# Fitting an antibody to a pyridoxamine 5'-phosphate oxidase family protein

An arginine stands out from a strand of valines and alanines on the target, a pyridoxamine 5'-phosphate oxidase family protein from Georgenia yuyongxinii. The binder is an antibody Fv.

Target sequence: MSIKVEVAELGAAMAEHDFAYLLSPGQERPHVVALVPRLVGGELVLDSPGRSALALAGDHPAVTLVFPPRQASGFTLIVDGVVRAVDAESDSSGVPTLTVVPAHAILHRPAVRTS

Starting design: VH: QVQLQESGPGLVAPSQSLSITCTVSGFSLTRVEDNWVRQPPGKGLEWLGMIFYGGSRNYNSALKSRLSISKDNSKSQVFLKMNSLHTDDTARYYCARYGSAEDTYWGQGTTVTVSS VL: DIVLTQSPASLSASVGETVTITCRASGNIFILVAWYQQKQGKSPQLLVYYADKLKDGVPSRFSGSGSGTQYSLKINSLQPDDFGSYYCQHVHFKYTFGGGTKLEIK

Modelled complex:
């Protein structure tokens, strides 16, 4: 079961979730890291995503964020987006970050067998 | 109101270096990206490079060997240095600050003429 | 670096006409494209961001579209104030501009 989430409603949907997995395209398998995205000005800011996610973002900017439900019966929030900015250097002003423009989002849960 | 103002030398001799300062005022601090763009007389816009709030830098590959971008967050200033000037470097030089989404701000630009 | 090819390089049109300017990228730019208008002697002004989002205050006769490597700016019912130069820009990693399109009154 999938329910579309408008990008303008993304903040409300994210508020019902605790964290996300960032899925970045890998060579054979996706690279996956857990993090807590922040929504700033309609964009998703990913602090300290790790060296692999930072390195992949330049050539492979299409990414997915998967927010698992808090409860087994809840919905997973799935956000597809594109990395716009890669700030790989950390200095006295902050930590490395990725900035992701959300393209579309859904709430998803497994189909329940009824027969 | 956010304002950007470029300050540069006006006239510079070939083979010397160009230094331009961009001063940003009236801006609430957010994570921003500061860009340098030039436009030769009668020609199009050419992106030179950028610096992120966190200090990462990206440059136009054709110009990278001659460019250096730096900043001083405490003074809200961004700096462009270009070495080994040619007459073809004559242009109007802009700084532009990119925030999120539609938040973009441009200075009025400063003209730099490279001539003996 | 991504190369953006704008066409046409120049264009003459009359007030009231509809025009389309295209921007073709050398690789997928994933809707990370902006469109600017620049009038003679002025700094560029943002019109469209993320391919199809109109900046607040820009007239609705402007619209952007596209995906992948092909993007367009459409101007319906040209007004006298619309004449000038237009640029697309890739807004990822290196913020390369297209070569520009000069829109002149016929």
């Amino acid at each position: 079961m999938s329910i579309k989430v408008e990008v303008a409603e993304l903040g409300a949907a994210m508020a019902e979730h605790d964290f996300a997995y960032l899925l970045s395209p890998g060579q054979e398998r996706p690279h996956v890291v857990a993090l807590v995205p922040r929504l700033v000005g309609g964009e998703l800011v990913l602090d300290s995503p790790g060296r692999s996610a930072l390195a992949l973002a330049g050539d492979h900017p299409a990414v997915t964020l998967v927010f698992p439900p808090r409860q087994a019966s809840g919905f997973t929030l799935i956000v597809d987006g594109v990395v716009r900015a890669v700030d790989a250097e950390s200095d006295s002003s902050g930590v490395p970050t990725l900035t992701v423009v959300p393209a579309h989002a859904i709430l998803h849960r497994p189909a329940v067998r009824t027969s | 109101q956010v304002q950007l103002q470029e300050s540069g030398p006006g006239l510079v001799a070939p083979s010397q270096s160009l230094s331009i300062t961009c001063t940003v005022s009236g801006f609430s601090l957010t994570r921003v990206e500061d860009n340098w763009v030039r436009q030769p007389p009668g020609k199009g816009l050419e992106w030179l490079g950028m610096i992120f709030y966190g200090g990462s830098r990206n440059y136009n590959s054709a110009l990278k060997s001659r460019l250096s971008i730096s900043k001083d967050n405490s003074k809200s200033q961004v700096f462009l240095k270009m070495n080994s000037l040619h007459t073809d470097d004559t242009a109007r030089y802009y700084c532009a600050r990119y925030g999120s989404a539609e938040d973009t701000y441009w200075g009025q630009g400063t003209t730099v003429t490279v001539s003996s | 670096d991504i190369v953006l090819t704008q066409s046409p390089a120049s264009l003459s049109a009359s007030v009231g006409e509809t025009v389309t300017i295209t921007c073709r990228a050398s690789g997928n730019i994933f809707i990370l494209v902006a469109w600017y208008q620049q009038k003679q002697g002025k700094s560029p002004q943002l019109l469209v961001y993320y391919a199809d989002k109109l900046k607040d205050g820009v007239p609705s006769r402007f619209s952007g579209s596209g995906s992948g490597t092909q993007y367009s700016l459409k101007i319906n019912s040209l007004q006298p104030d619309d004449f000038g130069s237009y640029y697309c820009q890739h807004v990822h990693f290196k913020y390369t501009f297209g070569g520009g399109t000069k829109l002149e009154i016929k």

Numbering runs sequentially along each chain, without an antibody scheme. All structures and binding effects here are computed, not measured, and reflect a prediction model's judgment of the interface.

The arginine, target R84, begins in a salt bridge with heavy-chain E33. The antibody's CDR-H2 loop lies along target A85 to E89, while CDR-L1 covers a nonpolar patch around target V82. Each variant is made from, and compared with, the best design so far, called the working design.

## 1. Heavy-chain 54 and light-chain 50

What happens with G to Y at heavy-chain position 54 and Y to F at light-chain position 50?

Result: Computed binding goes down sharply. Originally, the G54 backbone hydrogen-bonds to target D87, and Y50 to target E43. The variant has no reliable pose, so crowding at 54 and the missing hydroxyl at 50 are only possible explanations.

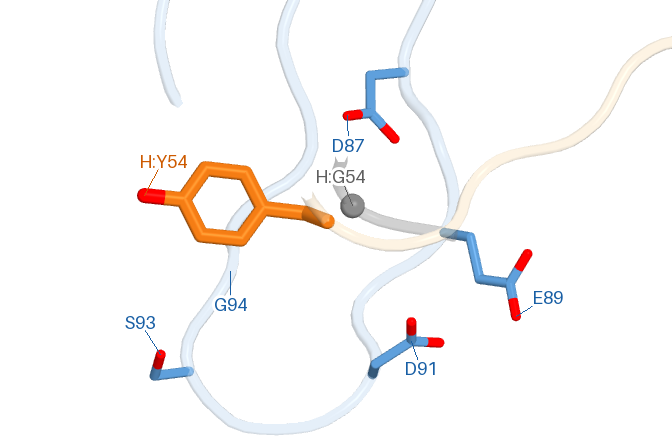
G to Y at heavy-chain position 54, old residue gray and new orange, with target D87, E89 and D91 in blue. These views use one predicted model apiece and draw its polar contacts as dashes; the description keeps to bonds found in a majority of the models.

## 2. Heavy-chain 33

How does E to N at heavy-chain position 33 fare?

Result: The modelled interaction gets much weaker, and the antibody cannot be placed with confidence. Asparagine is shorter than glutamate and neutral, so losing the salt bridge to target R84 is the likely cause.

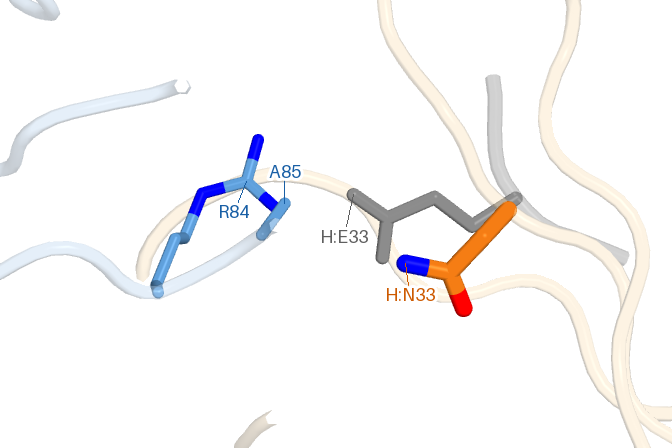
E to N at heavy-chain position 33, with target R84 and A85.

## 3. Heavy-chain 54 and 56

What follows from two heavy-chain mutations, G to D at position 54 and S to Y at position 56?

Result: The pair is computed to be highly unfavorable. G54 and S56 both hydrogen-bond to target D87, and S56 also to the backbone of target A88 and E89. The new arrangement is uncertain, but aspartate may repel this acidic stretch, and tyrosine may overshoot serine's partners.

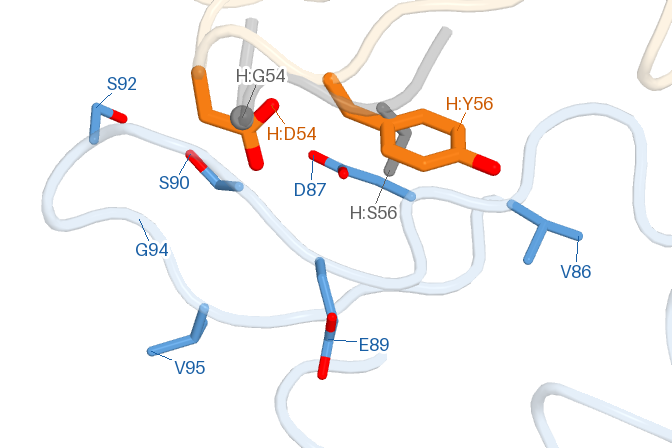
G to D at heavy-chain position 54 and S to Y at 56, with target V86, D87 and E89.

## 4. Light-chain 30

What does F to V at light-chain position 30 do?

Result: Computed binding drops steeply, leaving no dependable pose. The phenylalanine ring rests on target P61, A62 and V82. Valine is also nonpolar, but probably too short to span that patch.

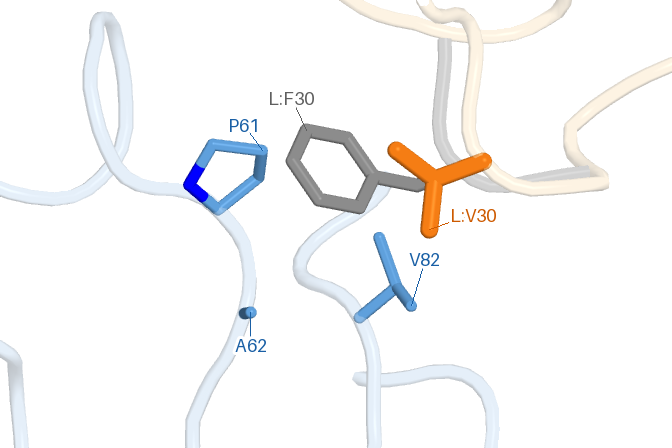
F to V at light-chain position 30, with target P61, A62 and V82.

## 5. Light-chain 32

How does the interface respond to L to W at light-chain position 32?

Result: The modelled interaction becomes far weaker. Leucine nestles against target V82, R84 and V101. Tryptophan may be too bulky for that space, though its placement is too uncertain to tell.

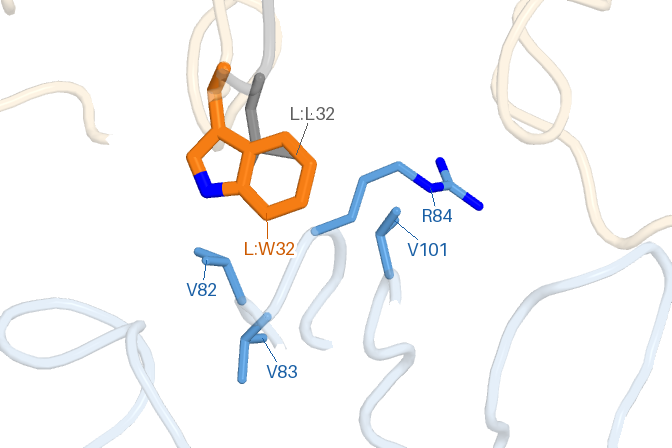
L to W at light-chain position 32, with target V82, R84 and V101.

## 6. Light-chain 30

What about F to Y at light-chain position 30?

Result: Computed binding goes up, and Y30 enters the working design. Tyrosine keeps a ring against target P61 and V82 while giving up A62. Its hydroxyl shows no new bond to the target, so the contacts leave the gain unexplained.

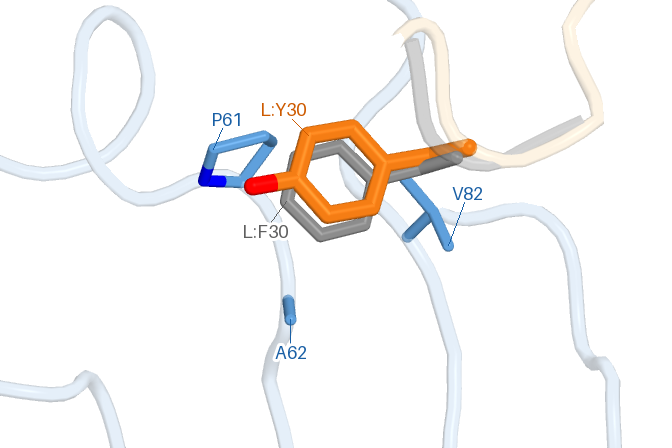
F to Y at light-chain position 30, with target P61, A62 and V82.

## 7. Heavy-chain 33 and light-chain 93

Where does E to K at heavy-chain position 33, with F to M at light-chain position 93, lead?

Result: The combination is computed to be strongly unfavorable, and no trustworthy pose emerges. F93 only grazes target G58 and R84 at this stage. Lysine, which turns the salt-bridge partner of R84 positive, is the likelier culprit, though neither mutation is tested alone.

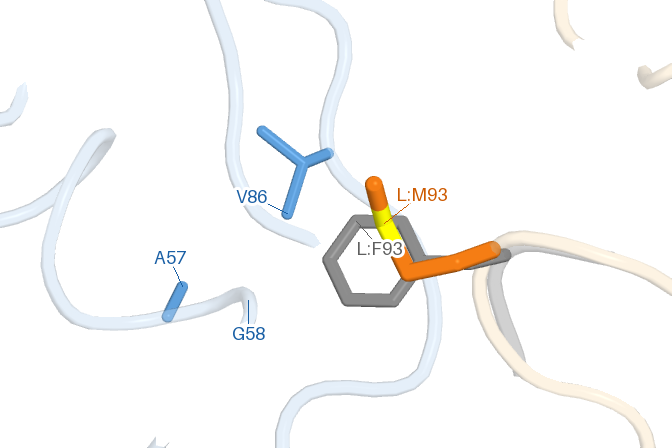
F to M at light-chain position 93, with target A57, G58 and V86.

## 8. Heavy-chain 101

What is the effect of A to L at heavy-chain position 101?

Result: Computed binding holds about level, so alanine stays. In CDR-H3, alanine brushes target G41 and E43, while leucine brushes E43 and R84. The extra carbons apparently find little to grip.

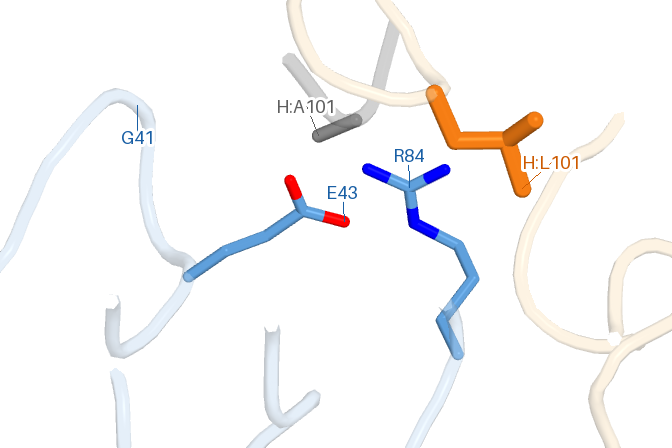
A to L at heavy-chain position 101, with target G41, E43 and R84.

## 9. Heavy-chain 56 and light-chain 50

How do S to Y at heavy-chain position 56 and Y to V at light-chain position 50 fare together?

Result: The modelled interaction gets weaker. Y56 lies against target D87, A88 and E89 without serine's hydrogen bonds. V50 still touches target V101 but cannot bond to E43.

Heavy-chain A101 gains a backbone hydrogen bond to target E43, and light-chain V91 meets target R84. These additions seem not to repay the lost polar contacts.

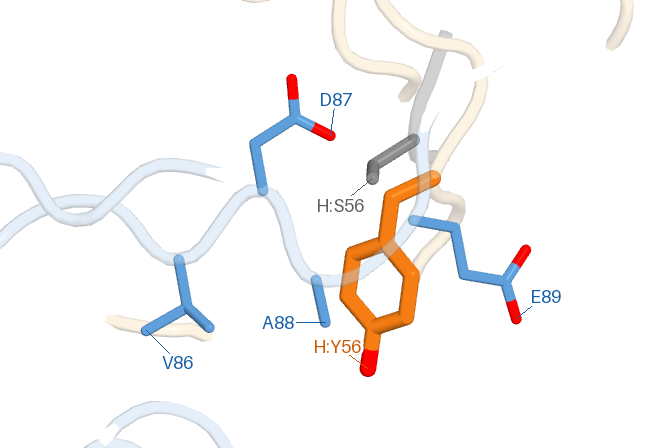
S to Y at heavy-chain position 56, with target D87, A88 and E89.

## 10. Heavy-chain 56

What comes of S to T at heavy-chain position 56?

Result: This mutation is computed to be favorable and is carried forward. Threonine preserves serine's hydrogen bonds to target D87, A88 and E89, and adds one from its backbone to D87. Heavy-chain S100 also settles against target E43. Threonine's branch may steady the loop while keeping the hydroxyl at the same reach.

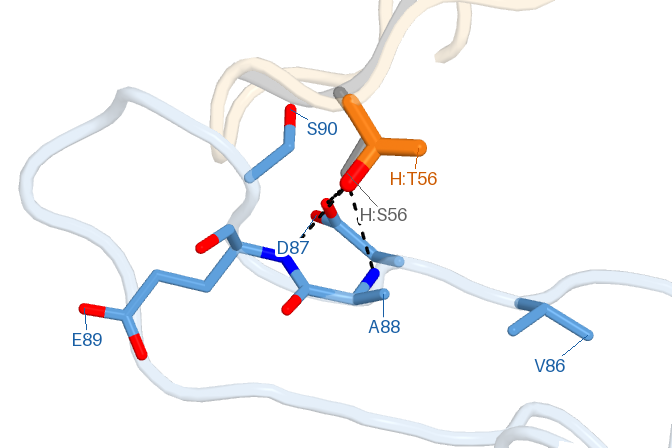
S to T at heavy-chain position 56, with target D87, A88 and E89.

## 11. Light-chain 30

How does Y to L at light-chain position 30 compare?

Result: Computed binding goes down. Leucine touches target P61 and V82 just as tyrosine does, although heavy-chain S100 loses contact with target E43. Taken with the valine variant, this suggests that a broad ring covers the patch better than a branched aliphatic group.

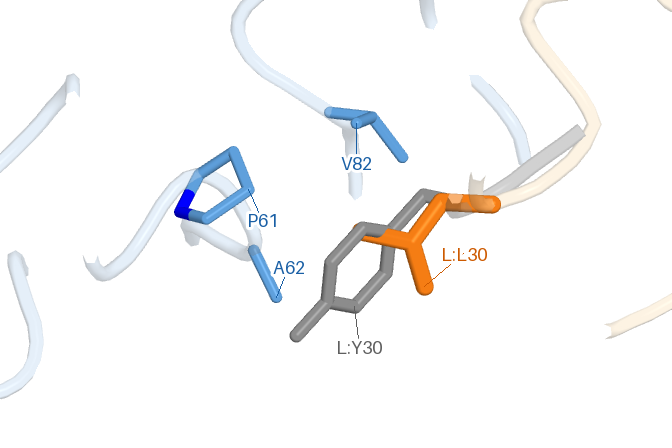
Y to L at light-chain position 30, with target P61, A62 and V82.

## 12. Heavy-chain 52 and light-chain 91

What happens with F to L at heavy-chain position 52 and V to G at light-chain position 91?

Result: The modelled interaction gets much stronger, and both mutations join the working design. L52 keeps target A85 and D87 but releases V86. Position 91 only skims target R84, before and after.

Elsewhere, heavy-chain Y98 now hydrogen-bonds to target E43 and leans on R84, and light-chain F93 rests on target G58. Heavy-chain R31 loses a hydrogen bond to target T99, while packing is lost between heavy-chain S100 and target E43, and between light-chain Y50 and target R84. Smaller side chains may let the loops resettle, but neither mutation can be credited alone.

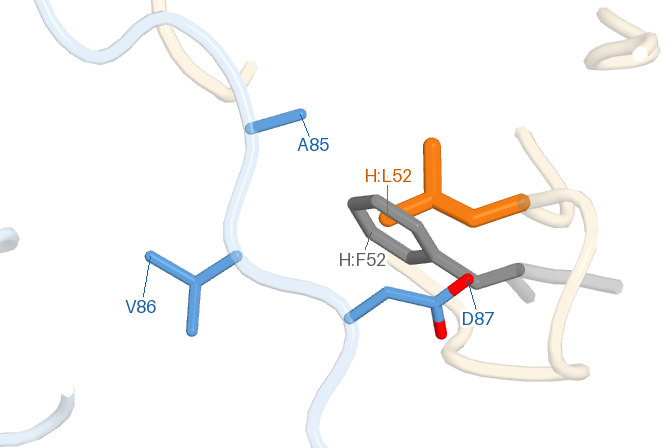
F to L at heavy-chain position 52, with target A85, V86 and D87.

## 13. Heavy-chain 101 and light-chain 91

What about A to V at heavy-chain position 101 with G to A at light-chain position 91?

Result: The pair is computed to be unfavorable. Heavy-chain V101 presses on target G42 and E43, where alanine only brushes G41. A91, like glycine, hardly reaches target R84, while light-chain H92 gains contact with it. These added contacts do not explain the decline.

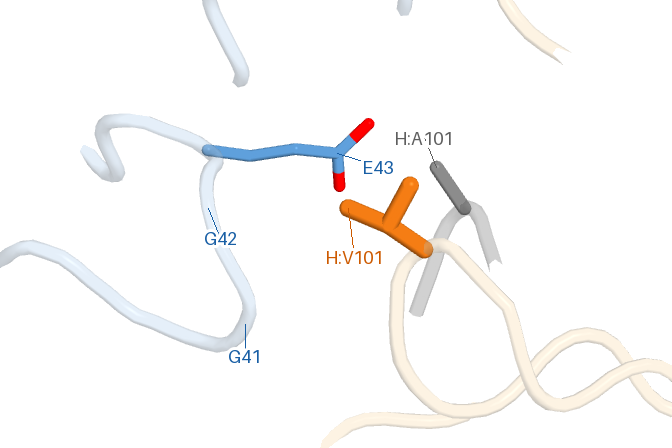
A to V at heavy-chain position 101, with target G41, G42 and E43.

## 14. Heavy-chain 52 and light-chain 93

What follows from L to Y at heavy-chain position 52 and F to Y at light-chain position 93?

Result: Computed binding goes down a long way. Y52 touches target A85 and D87, as leucine does. F93 by now lies across target G58 and V83 through V86, but Y93 retains only the V86 contact and the backbone hydrogen bond with R84.

Light-chain H92 gains a bond to the backbone of target G58. The hydroxyl at 93 may fit poorly on this largely nonpolar surface, though bulk at 52 could also matter.

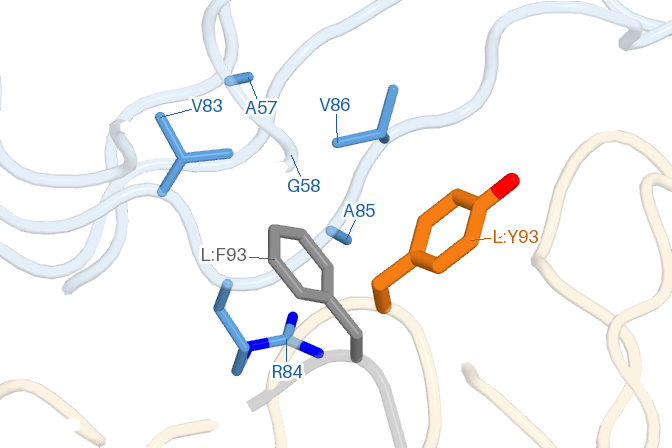
F to Y at light-chain position 93, with target G58 and V83 through V86.

## 15. Heavy-chain 99 and light-chain 92

How do G to V at heavy-chain position 99 and H to Q at light-chain position 92 fare?

Result: The modelled interaction gets stronger, and the working design takes both. H92 at this point rests on target P61, whereas Q92 hydrogen-bonds to the backbone of target V83 and lies against R84. Heavy-chain L52 loses target A85.

Glutamine's flexible amide plausibly suits the strand's backbone. Neither residue at 99 holds a lasting target contact, but an indirect contribution remains possible.

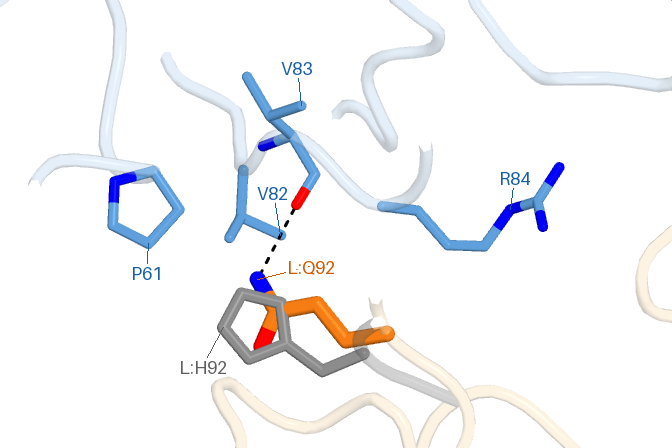
H to Q at light-chain position 92, with target P61, V83 and R84.

## 16. Heavy-chain 55

What does G to H at heavy-chain position 55 do?

Result: The mutation is computed to be roughly neutral and is not kept. Both residues skim target D87, E89 and D91, and histidine also grazes S93. Heavy-chain R57 gains a salt bridge to target D91, without evident benefit.

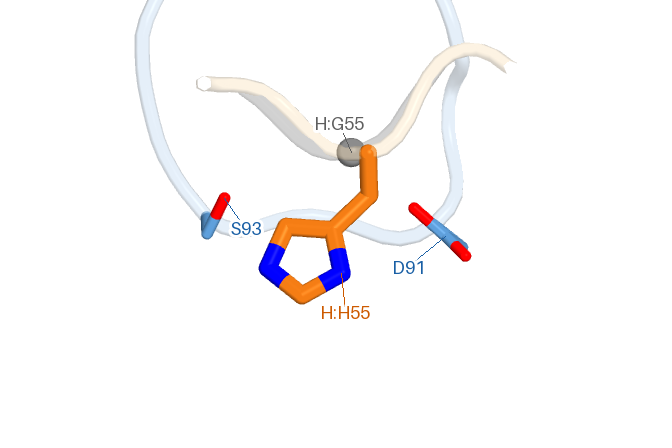
G to H at heavy-chain position 55, with target D91 and S93.

## 17. Heavy-chain 55 and light-chain 50

What comes of G to N at heavy-chain position 55 with Y to V at light-chain position 50?

Result: Computed binding is about unchanged, so neither mutation is adopted. N55, like glycine, touches the target only lightly, here at D87, D91 and S92. V50 keeps target V101 but loses the hydrogen bond to E43, a loss perhaps offset by a new one from heavy-chain Y98 to target R84.

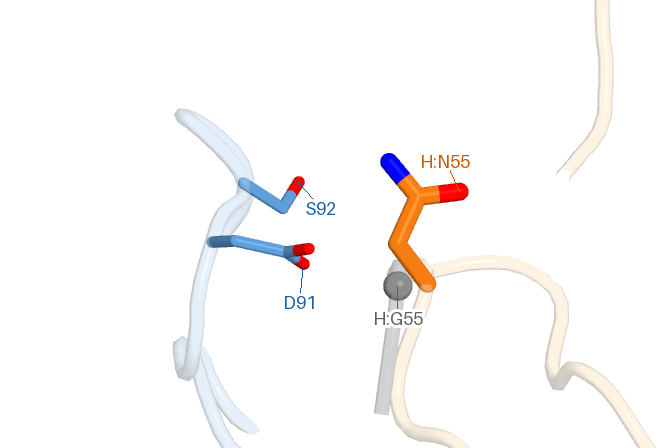
G to N at heavy-chain position 55, with target D91 and S92.

## The final design

Variant 15 is the overall best, with a modelled interaction far stronger than at the start. It carries heavy-chain L52, T56 and V99 and light-chain Y30, G91 and Q92.

Final sequence: VH: QVQLQESGPGLVAPSQSLSITCTVSGFSLTRVEDNWVRQPPGKGLEWLGMILYGGTRNYNSALKSRLSISKDNSKSQVFLKMNSLHTDDTARYYCARYVSAEDTYWGQGTTVTVSS VL: DIVLTQSPASLSASVGETVTITCRASGNIYILVAWYQQKQGKSPQLLVYYADKLKDGVPSRFSGSGSGTQYSLKINSLQPDDFGSYYCQHGQFKYTFGGGTKLEIK

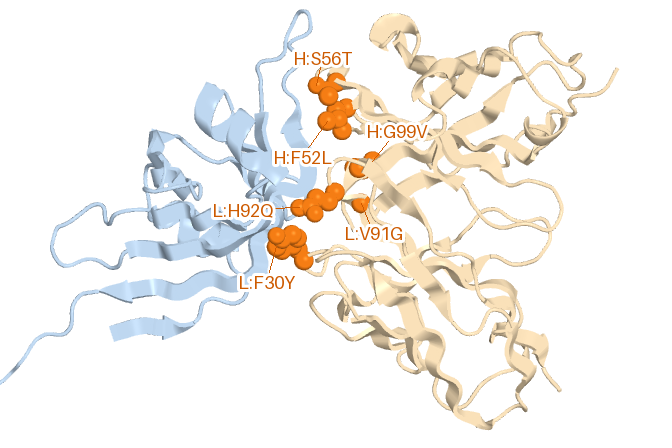
The whole final complex, target pale blue and binder pale orange, with side chains that differ from the start as orange spheres.

## What this target wants

The predictions favor surrounding target R84. Heavy-chain E33 supplies the opposite charge, while heavy-chain Y98 and light-chain L32, Q92 and F93 lie against it. Q92 and F93 also hydrogen-bond to that strand's backbone. Target E43 takes hydrogen bonds from heavy-chain Y98 and light-chain Y50, though the latter appears replaceable in at least one setting.

Around target P61 and V82, the favored cover is an aromatic ring at light-chain 30, preferably tyrosine, with a medium-sized nonpolar residue at light-chain 32. Target D87 to E89 is best matched by a short hydroxyl side chain at heavy-chain 56, preferably threonine. Leucine at heavy-chain 52 and glycine at light-chain 91 are favored as a pair.

The predictions argue against removing the acid at heavy-chain 33, dropping the ring at light-chain 30, or putting tryptophan at light-chain 32. On evidence from paired mutations only, they also discourage replacing glycine at heavy-chain 54 and placing tyrosine at heavy-chain 52, heavy-chain 56 or light-chain 93.